Scientist: The target is a STAS/SEC14 domain-containing protein from Hymenobacteraceae: MNIFHNSFIKLDYEPTTDVLSVNMPTVNVVNMSEVKHTLEIIVEHVRSYDVKRLLVDARKTEIEIDEDIYTAIVSEFSRSLMATRLQKVARIVSSSTVRENVVKKVYGENKLTLEFKNFTDIAPAMEWLVQRER

The starting design is a 94-residue minibinder: DKAIERVFEELKKDKEIRKNRRLMMLALRVVYLAGAAMRGELKEDYVEDIKEDYSKEELRKLKKKVKKAIKKSKEEKSKKILIEMDKLIEKILQ

This is the structural model for those sequences.
């Protein structure tokens, strides 16, 4: 079910599997403050819907800002997600090497409460997200 | 199905459900599992997820609200969905 959309993102929630899906926008100097606000919207929906599984589609996302600035944005987003009951994040990646290194580093530092994995396709990402380790 | 959404919106009229994030989301997830069960699409993993994510006390609270909603329900399809929710909650509590 679509639970939010604007010019930057669309949030779709599947209650049966407890998966929230988002398509991430390109990040540049012009839209950076809007992207930060968008990340806060994602966190708010994860919290208000008590989401345990997040699918981030970043295949069309380009990072056109300084790596240190992007790292700070991703670190704040990750910290905010860790304050929720979120358990798993699957990210579908593009070929952006800089973005990949930042995201892996940030989630590696916070891995104790959240499982994170990169994928290149939606099907294996969804398969991993809905896996149960019982 | 639009009936599943109507049932959820009716359940959200309850003040405790509306104001308790965990109980509201439990209601939403169980109504969708009831829909899946009625379509023959329910997997046991989805039911076990509810048991892992919510306490028995939260499930008992939802069961009471569902039973009240069954008594108030005027639409037969909504009533069938609510009855299926009650069955699922009972299965999880066992």
């Amino acid at each position: 079910m679509n639970i939010f959309h604007n010019s930057f993102i669309k949030l779709d929630y599947e209650p049966t599997t407890d998966v929230l899906s988002v398509n991430m926008p390109t990040v540049n100097v012009v839209n950076m403050s809007e992207v930060k606000h968008t990340l806060e919207i994602i966190v708010e929906h994860v919290r208000s819907y008590d989401v345990k599984r997040l699918l981030v589609d970043a295949r069309k996302t380009e990072i056109e800002i300084d790596e240190d600035i992007y790292t700070a944005i991703v670190s704040e987003f990750s910290r905010s997600l860790m304050a929720t009951r979120l358990q798993k994040v699957a990210r579908i990646v593009s070929s952006s090497t800089v973005r990949e290194n930042v995201v892996k580093k940030v989630y590696g530092e916070n891995k104790l409460t959240l499982e994170f994995k990169n994928f290149t396709d939606i099907a294996p990402a969804m398969e991993w997200l809905v896996q149960r380790e019982r | 199905d639009k009936a599943i959404e109507r049932v959820f919106e009716e359940l959200k009229k309850d003040k405790e459900i509306r104001k308790n994030r965990r109980l509201m989301m439990l209601a939403l997830r169980v109504v969708y599992l009831a829909g899946a069960a009625m379509r023959g699409e329910l997997k046991e993993d989805y039911v076990e997820d509810i048991k892992e994510d919510y306490s028995k006390e939260e499930l008992r609270k939802l069961k009471k609200k569902v039973k009240k909603a069954i008594k108030k329900s005027k639409e037969e399809k909504s009533k069938k969905i609510l009855i299926e929710m009650d069955k699922l909650i009972e299965k999880i509590l066992q």

Where do they meet?

Colleague: The binder's third helix lies against target Met1, Tyr13, Pro15 and Tyr49, and forms a salt bridge to Asp18. Its fourth helix brings acidic side chains to target Lys52, Arg53, Arg132 and Arg134. All structures and outcomes here are computed predictions, unconfirmed by experiment.

Scientist: What happens in the binder with tryptophan in place of Tyr46 and leucine in place of Glu48?

Colleague: That is a predicted gain, and it becomes the working design. Both sit on the fourth helix. Tyr46 touched target Thr16 and Thr17, while tryptophan keeps only Thr16. Leucine rests against target Arg134 as glutamate did, perhaps suiting its hydrocarbon stem. Binder Glu52 gains a salt bridge to target Arg132, while binder Asp53 loses one to target Lys52. Neither swap can be credited alone.

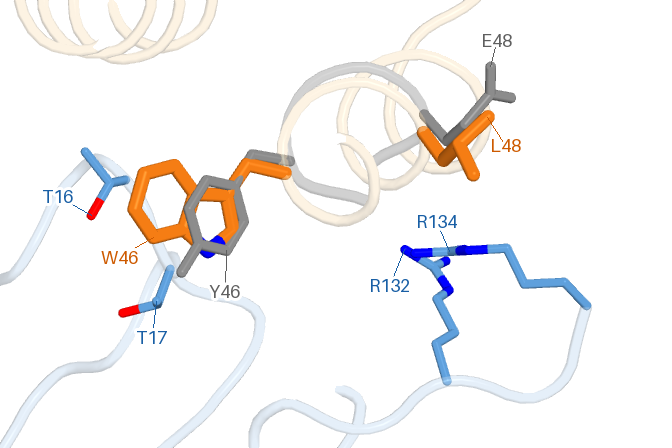
Tryptophan in place of Tyr46 and leucine in place of Glu48, with old side chains gray, new ones orange, and target Thr16, Thr17, Arg132 and Arg134 blue. The close-ups each come from a single predicted structure, whose polar contacts are dashed; the text goes by what most predictions agree on, which may be fewer bonds.

Scientist: And tryptophan in place of Leu28, with tyrosine in place of Asp45?

Colleague: A large predicted loss against the working design. On the third helix, tryptophan keeps leucine's contacts with target Tyr13 and Pro15 and adds Met1 and Tyr49. Tyrosine leans on target Arg132, giving up Asp45's salt bridge and backbone hydrogen bond to target Arg134. Extra contact need not mean a better fit.

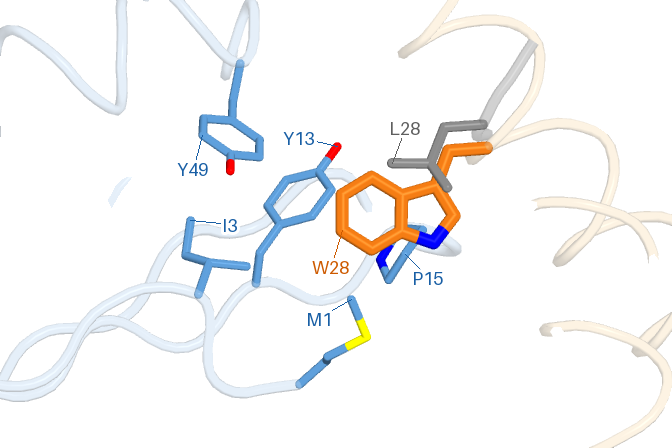
Tryptophan in place of Leu28, with target Met1, Tyr13, Pro15 and Tyr49.

Scientist: What about methionine in place of Tyr32, again with tyrosine in place of Asp45?

Colleague: It is predicted to bind far more weakly. Methionine meets target Pro15 just as Tyr32 did, and position 45 changes as before. The shared swap is the natural suspect, since it removes an acid beside the target's arginines, but it is not isolated.

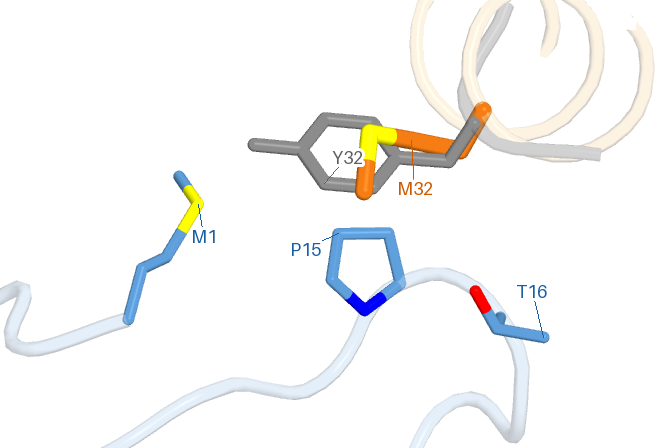
Methionine in place of Tyr32, with target Met1, Pro15 and Thr16.

Scientist: Valine in place of both Leu28 and Leu48?

Colleague: The predicted loss is large. Position 28 trades target Tyr13 for Met1, and position 48 trades target Arg134 for Arg132. Valine is shorter and less suited to helices than leucine, and either property could matter.

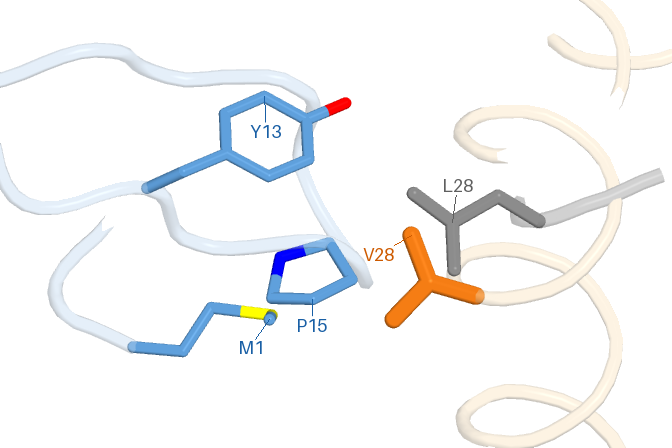
Valine in place of Leu28, with target Met1, Tyr13 and Pro15.

Scientist: How about tyrosine in place of Arg21 and glutamine in place of Asp53?

Colleague: This variant is predicted to bind much more weakly. Position 21 still touches target Ser48. Glutamine stays against target Lys52 but loses aspartate's salt bridge to Arg132 and hydrogen bonds with Arg85 and Gln87. Losing that polar network is a plausible cause.

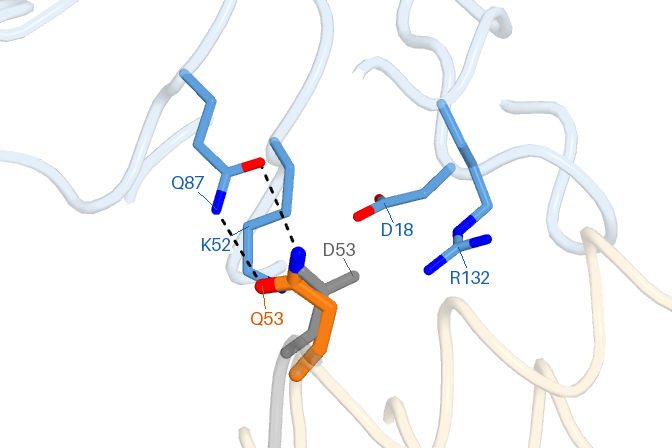
Glutamine in place of Asp53, with target Asp18, Lys52, Gln87 and Arg132.

Scientist: Methionine in place of Arg29, with phenylalanine in place of Tyr32?

Colleague: A large predicted loss, and the binder shifts on the target. Both positions keep target Pro15 and add Thr16, and phenylalanine also reaches Glu14. Uncharged methionine cannot make arginine's salt bridge to target Asp18, which may help position the helix.

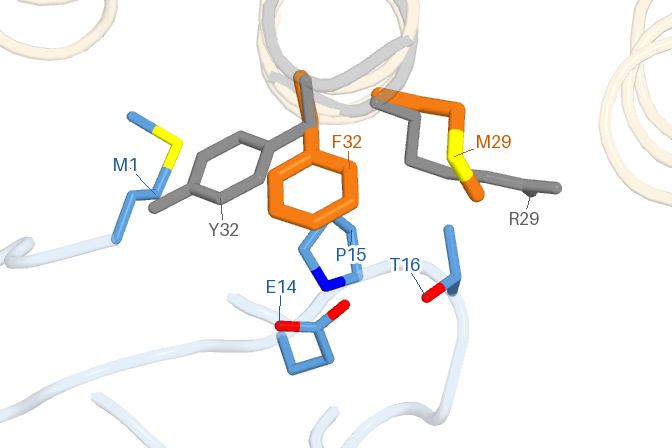
Methionine in place of Arg29 and phenylalanine in place of Tyr32, with target Glu14, Pro15 and Thr16 and the old binder overlaid on the new pose.

Scientist: What does methionine in place of Leu33 do alongside glutamate in place of Asp53?

Colleague: The pair is predicted to bind more weakly. Methionine only grazes target Thr16, where leucine sat snugly. Glutamate forms a salt bridge with target Lys52, but loses the links to Arg85, Gln87 and Arg132 and approaches the similarly charged Asp50. Length may therefore matter at binder position 53 as well as charge.

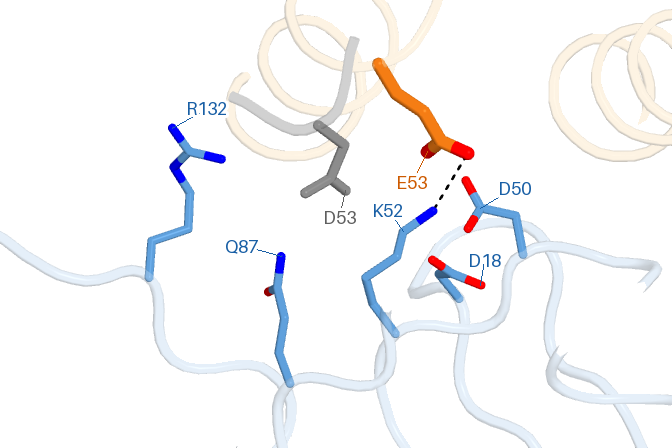
Glutamate in place of Asp53, with target Asp50, Lys52, Gln87 and Arg132.

Scientist: Lysine in place of Leu48 and methionine in place of Glu52?

Colleague: That gives a predicted loss. Neither new side chain holds a stable contact, so leucine's packing against target Arg134 goes, along with glutamate's salt bridges to Arg132 and Arg134. Making this helix more positive probably suits those arginines poorly.

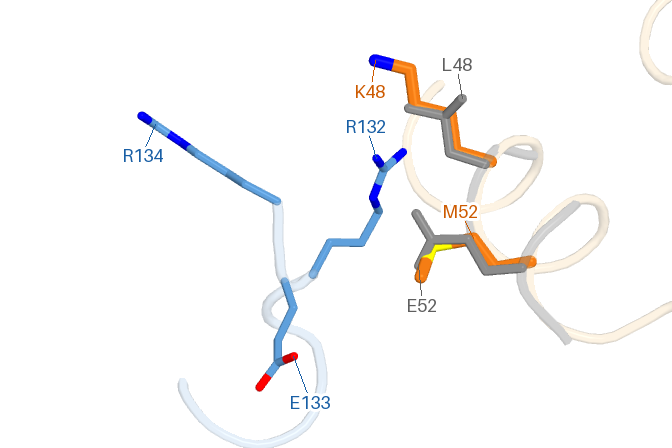
Lysine in place of Leu48 and methionine in place of Glu52, with target Arg132 and Arg134.

Scientist: And aspartate in place of both Glu44 and Glu52?

Colleague: Predicted binding is essentially unchanged, so the working design stays. Position 44 has no lasting target contact either way. Asp52 keeps the bridge to target Arg132 but not Arg134, suggesting that a shorter acid is enough.

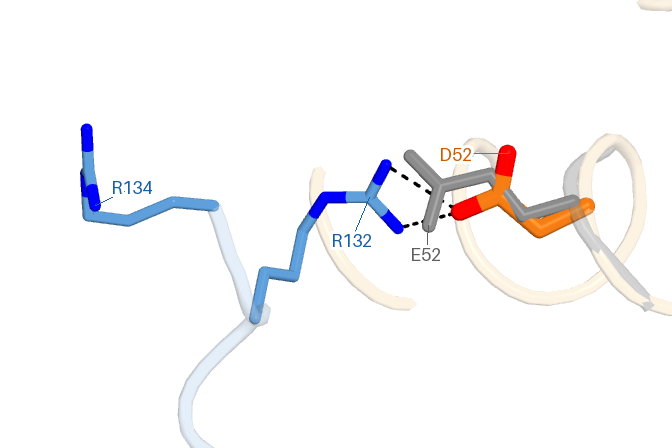
Aspartate in place of Glu52, with target Arg132 and Arg134.

Scientist: What about valine in place of Leu28 with lysine in place of Arg29?

Colleague: It is predicted to bind far more weakly. Lysine preserves the bridge to target Asp18 but no longer packs against it, and valine again loses target Tyr13. Binder Asp49 also loses its bridge to target Arg53. Retaining the charge at 29 is not sufficient in this pairing.

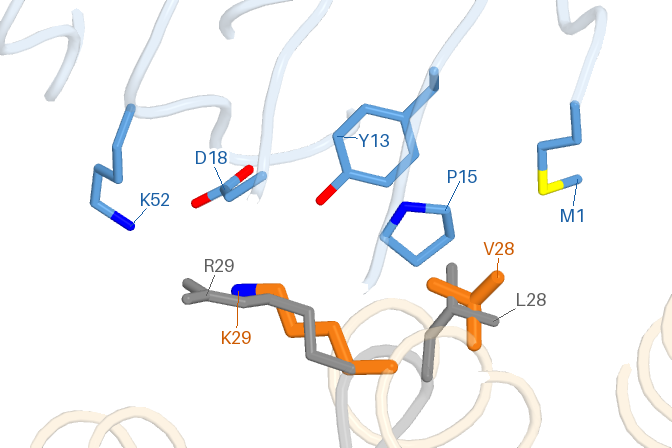
Valine in place of Leu28 and lysine in place of Arg29, with target Tyr13, Pro15 and Asp18.

Scientist: Lysine in place of Arg22 and tyrosine in place of Arg29?

Colleague: A large predicted loss. Arg22 lay against target Arg85, and Arg29 against target Pro15 and Asp18. The variant cannot be placed reliably on the target, so there are no new contacts to explain the result.

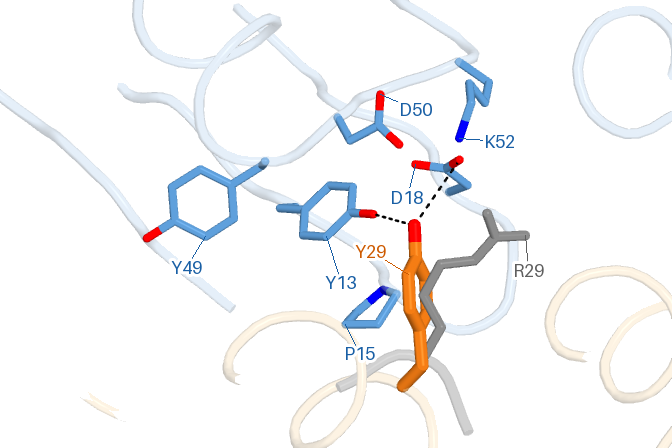
Tyrosine in place of Arg29, with target Pro15, Asp18 and Lys52.

Scientist: Isoleucine in place of Met25 and glycine in place of Ala34?

Colleague: This variant is predicted to bind more tightly, and both third-helix swaps join the working design. Isoleucine keeps methionine's contacts with target Tyr49 and Asp50 but drops Tyr13. Position 34 has no persistent target contact before or after. A less flexible side chain at 25 might help, but the contacts do not explain the gain or show which swap supplies it.

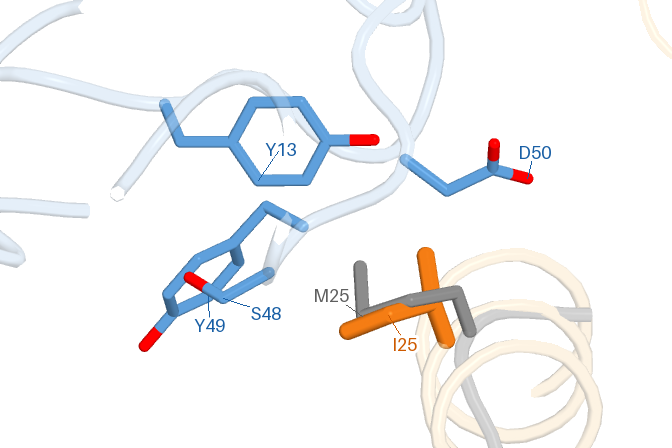
Isoleucine in place of Met25, with target Tyr13, Tyr49 and Asp50.

Scientist: From there, aspartate in place of Glu52 and phenylalanine in place of Tyr54?

Colleague: The prediction is about level, and neither is kept. Asp52 again bridges only to target Arg132. In the binder's loop, phenylalanine lacks tyrosine's hydroxyl and loses the hydrogen bonds to target Asp50 and Lys52. Binder Asp45 and Leu48 also move from target Arg134 to Arg132. Those contacts seem dispensable, or are offset by a new bridge from binder Arg22 to target Asp50.

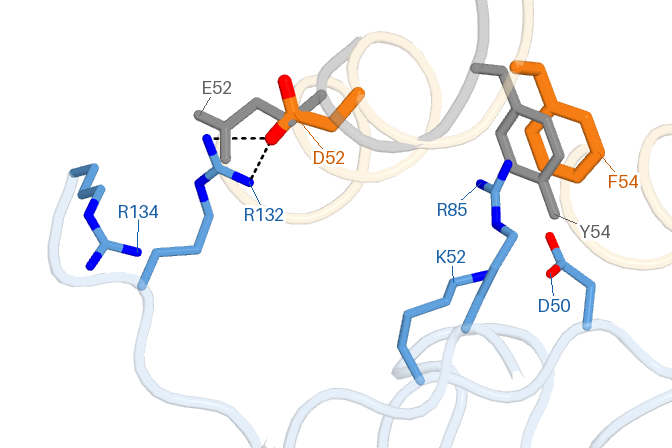
Aspartate in place of Glu52 and phenylalanine in place of Tyr54, with target Asp50, Lys52, Arg132 and Arg134.

Scientist: How does methionine in place of Leu48 fare with proline in place of Glu52?

Colleague: It brings a predicted loss. Methionine leaves target Arg134 and only brushes Arg132, while proline makes none of glutamate's salt bridges. Proline may also disturb the fourth helix.

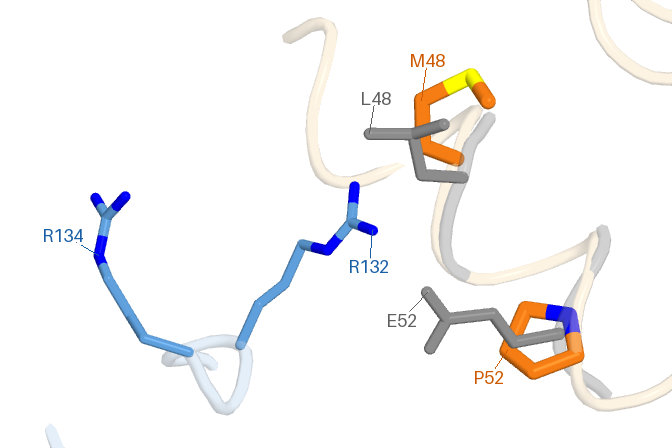
Methionine in place of Leu48 and proline in place of Glu52, with target Arg132 and Arg134.

Scientist: Alanine in place of Arg22 and asparagine in place of Glu52?

Colleague: Here the predicted loss is large. Alanine gives up target Arg85 and scarcely reaches Asp50. Asparagine holds neither target Arg132 nor Arg134. Since similarly sized aspartate is tolerated, charge probably matters at 52, though the alanine may share the blame.

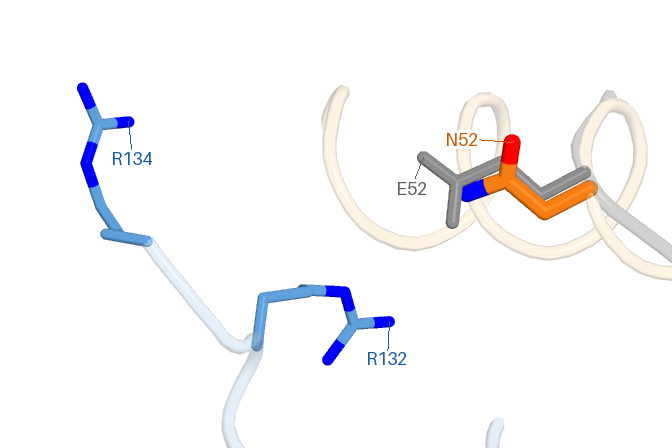
Asparagine in place of Glu52, with target Arg132 and Arg134.

Scientist: Methionine in place of both Leu28 and Arg29?

Colleague: That is predicted to bind much more weakly. Leucine covered target Met1, Tyr13 and Pro15, and arginine paired with target Asp18. Methionine cannot supply that salt bridge, but the new arrangement is too uncertain to read contacts from.

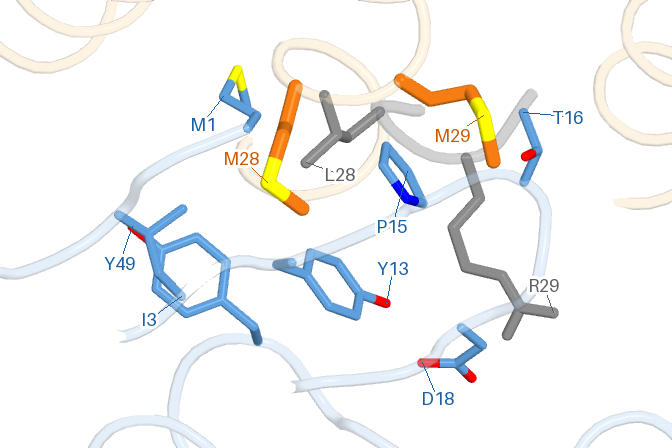
Methionine in place of Leu28 and Arg29, with target Met1, Tyr13, Pro15 and Asp18.

Scientist: And serine in place of Leu33 with histidine in place of Tyr54?

Colleague: A predicted loss. Small, polar serine hardly meets target Thr16, and histidine loses tyrosine's hydrogen bonds, just skimming target Asp50. The phenylalanine variant shed those bonds without a net cost, so I suspect the missing leucine packing.

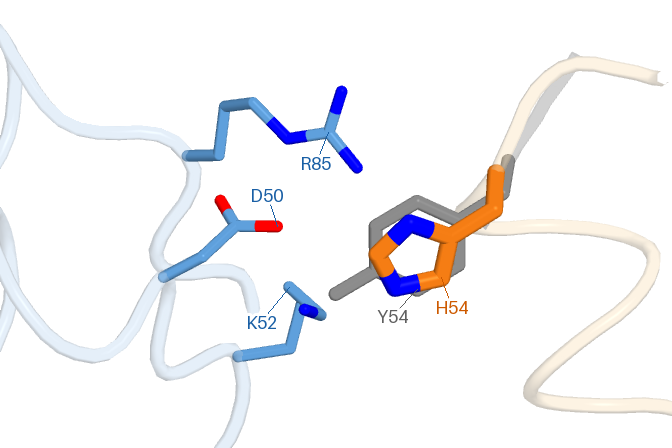
Histidine in place of Tyr54, with target Asp50, Lys52 and Arg85.

Scientist: Which design comes out best overall?

Colleague: The one with isoleucine in place of Met25, glycine in place of Ala34, tryptophan in place of Tyr46 and leucine in place of Glu48. Its interface is confidently modelled, and it is predicted to bind far more tightly than the start.

Its sequence is: DKAIERVFEELKKDKEIRKNRRLMILALRVVYLGGAAMRGELKEDWVLDIKEDYSKEELRKLKKKVKKAIKKSKEEKSKKILIEMDKLIEKILQ

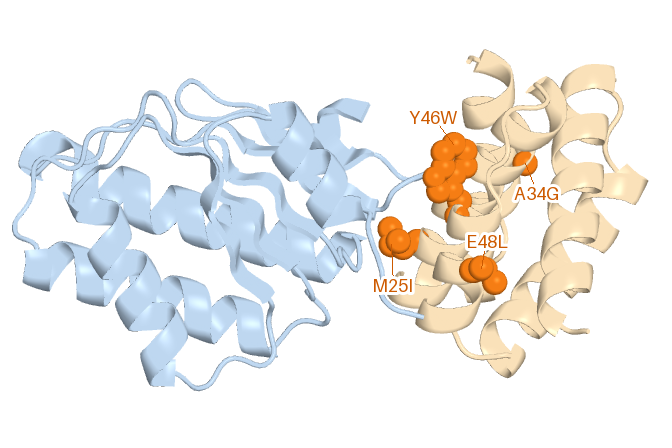
The final complex, with the target pale blue, the binder pale orange and side chains that differ from the start as orange spheres.

Scientist: So what does this target want from a binder?

Colleague: The swaps come in pairs, so individual preferences are inferences. On the third helix, the predictions favor Ile25 against target Tyr49, Leu28 against target Tyr13 and Pro15, and Leu33 against target Thr16. Beside these hydrophobic side chains, Arg29 pairs with target Asp18.

On the fourth helix, they favor Trp46 and Leu48 together, packing against target Thr16 and Arg134, amid acids facing the target's basic patch. These are Asp45, Asp53, either acid at 52, and Asp49, which is never varied. The predictions argue against removing the tested acids, lengthening Asp53, or replacing Leu28, Arg29 or Leu33, even with similar side chains.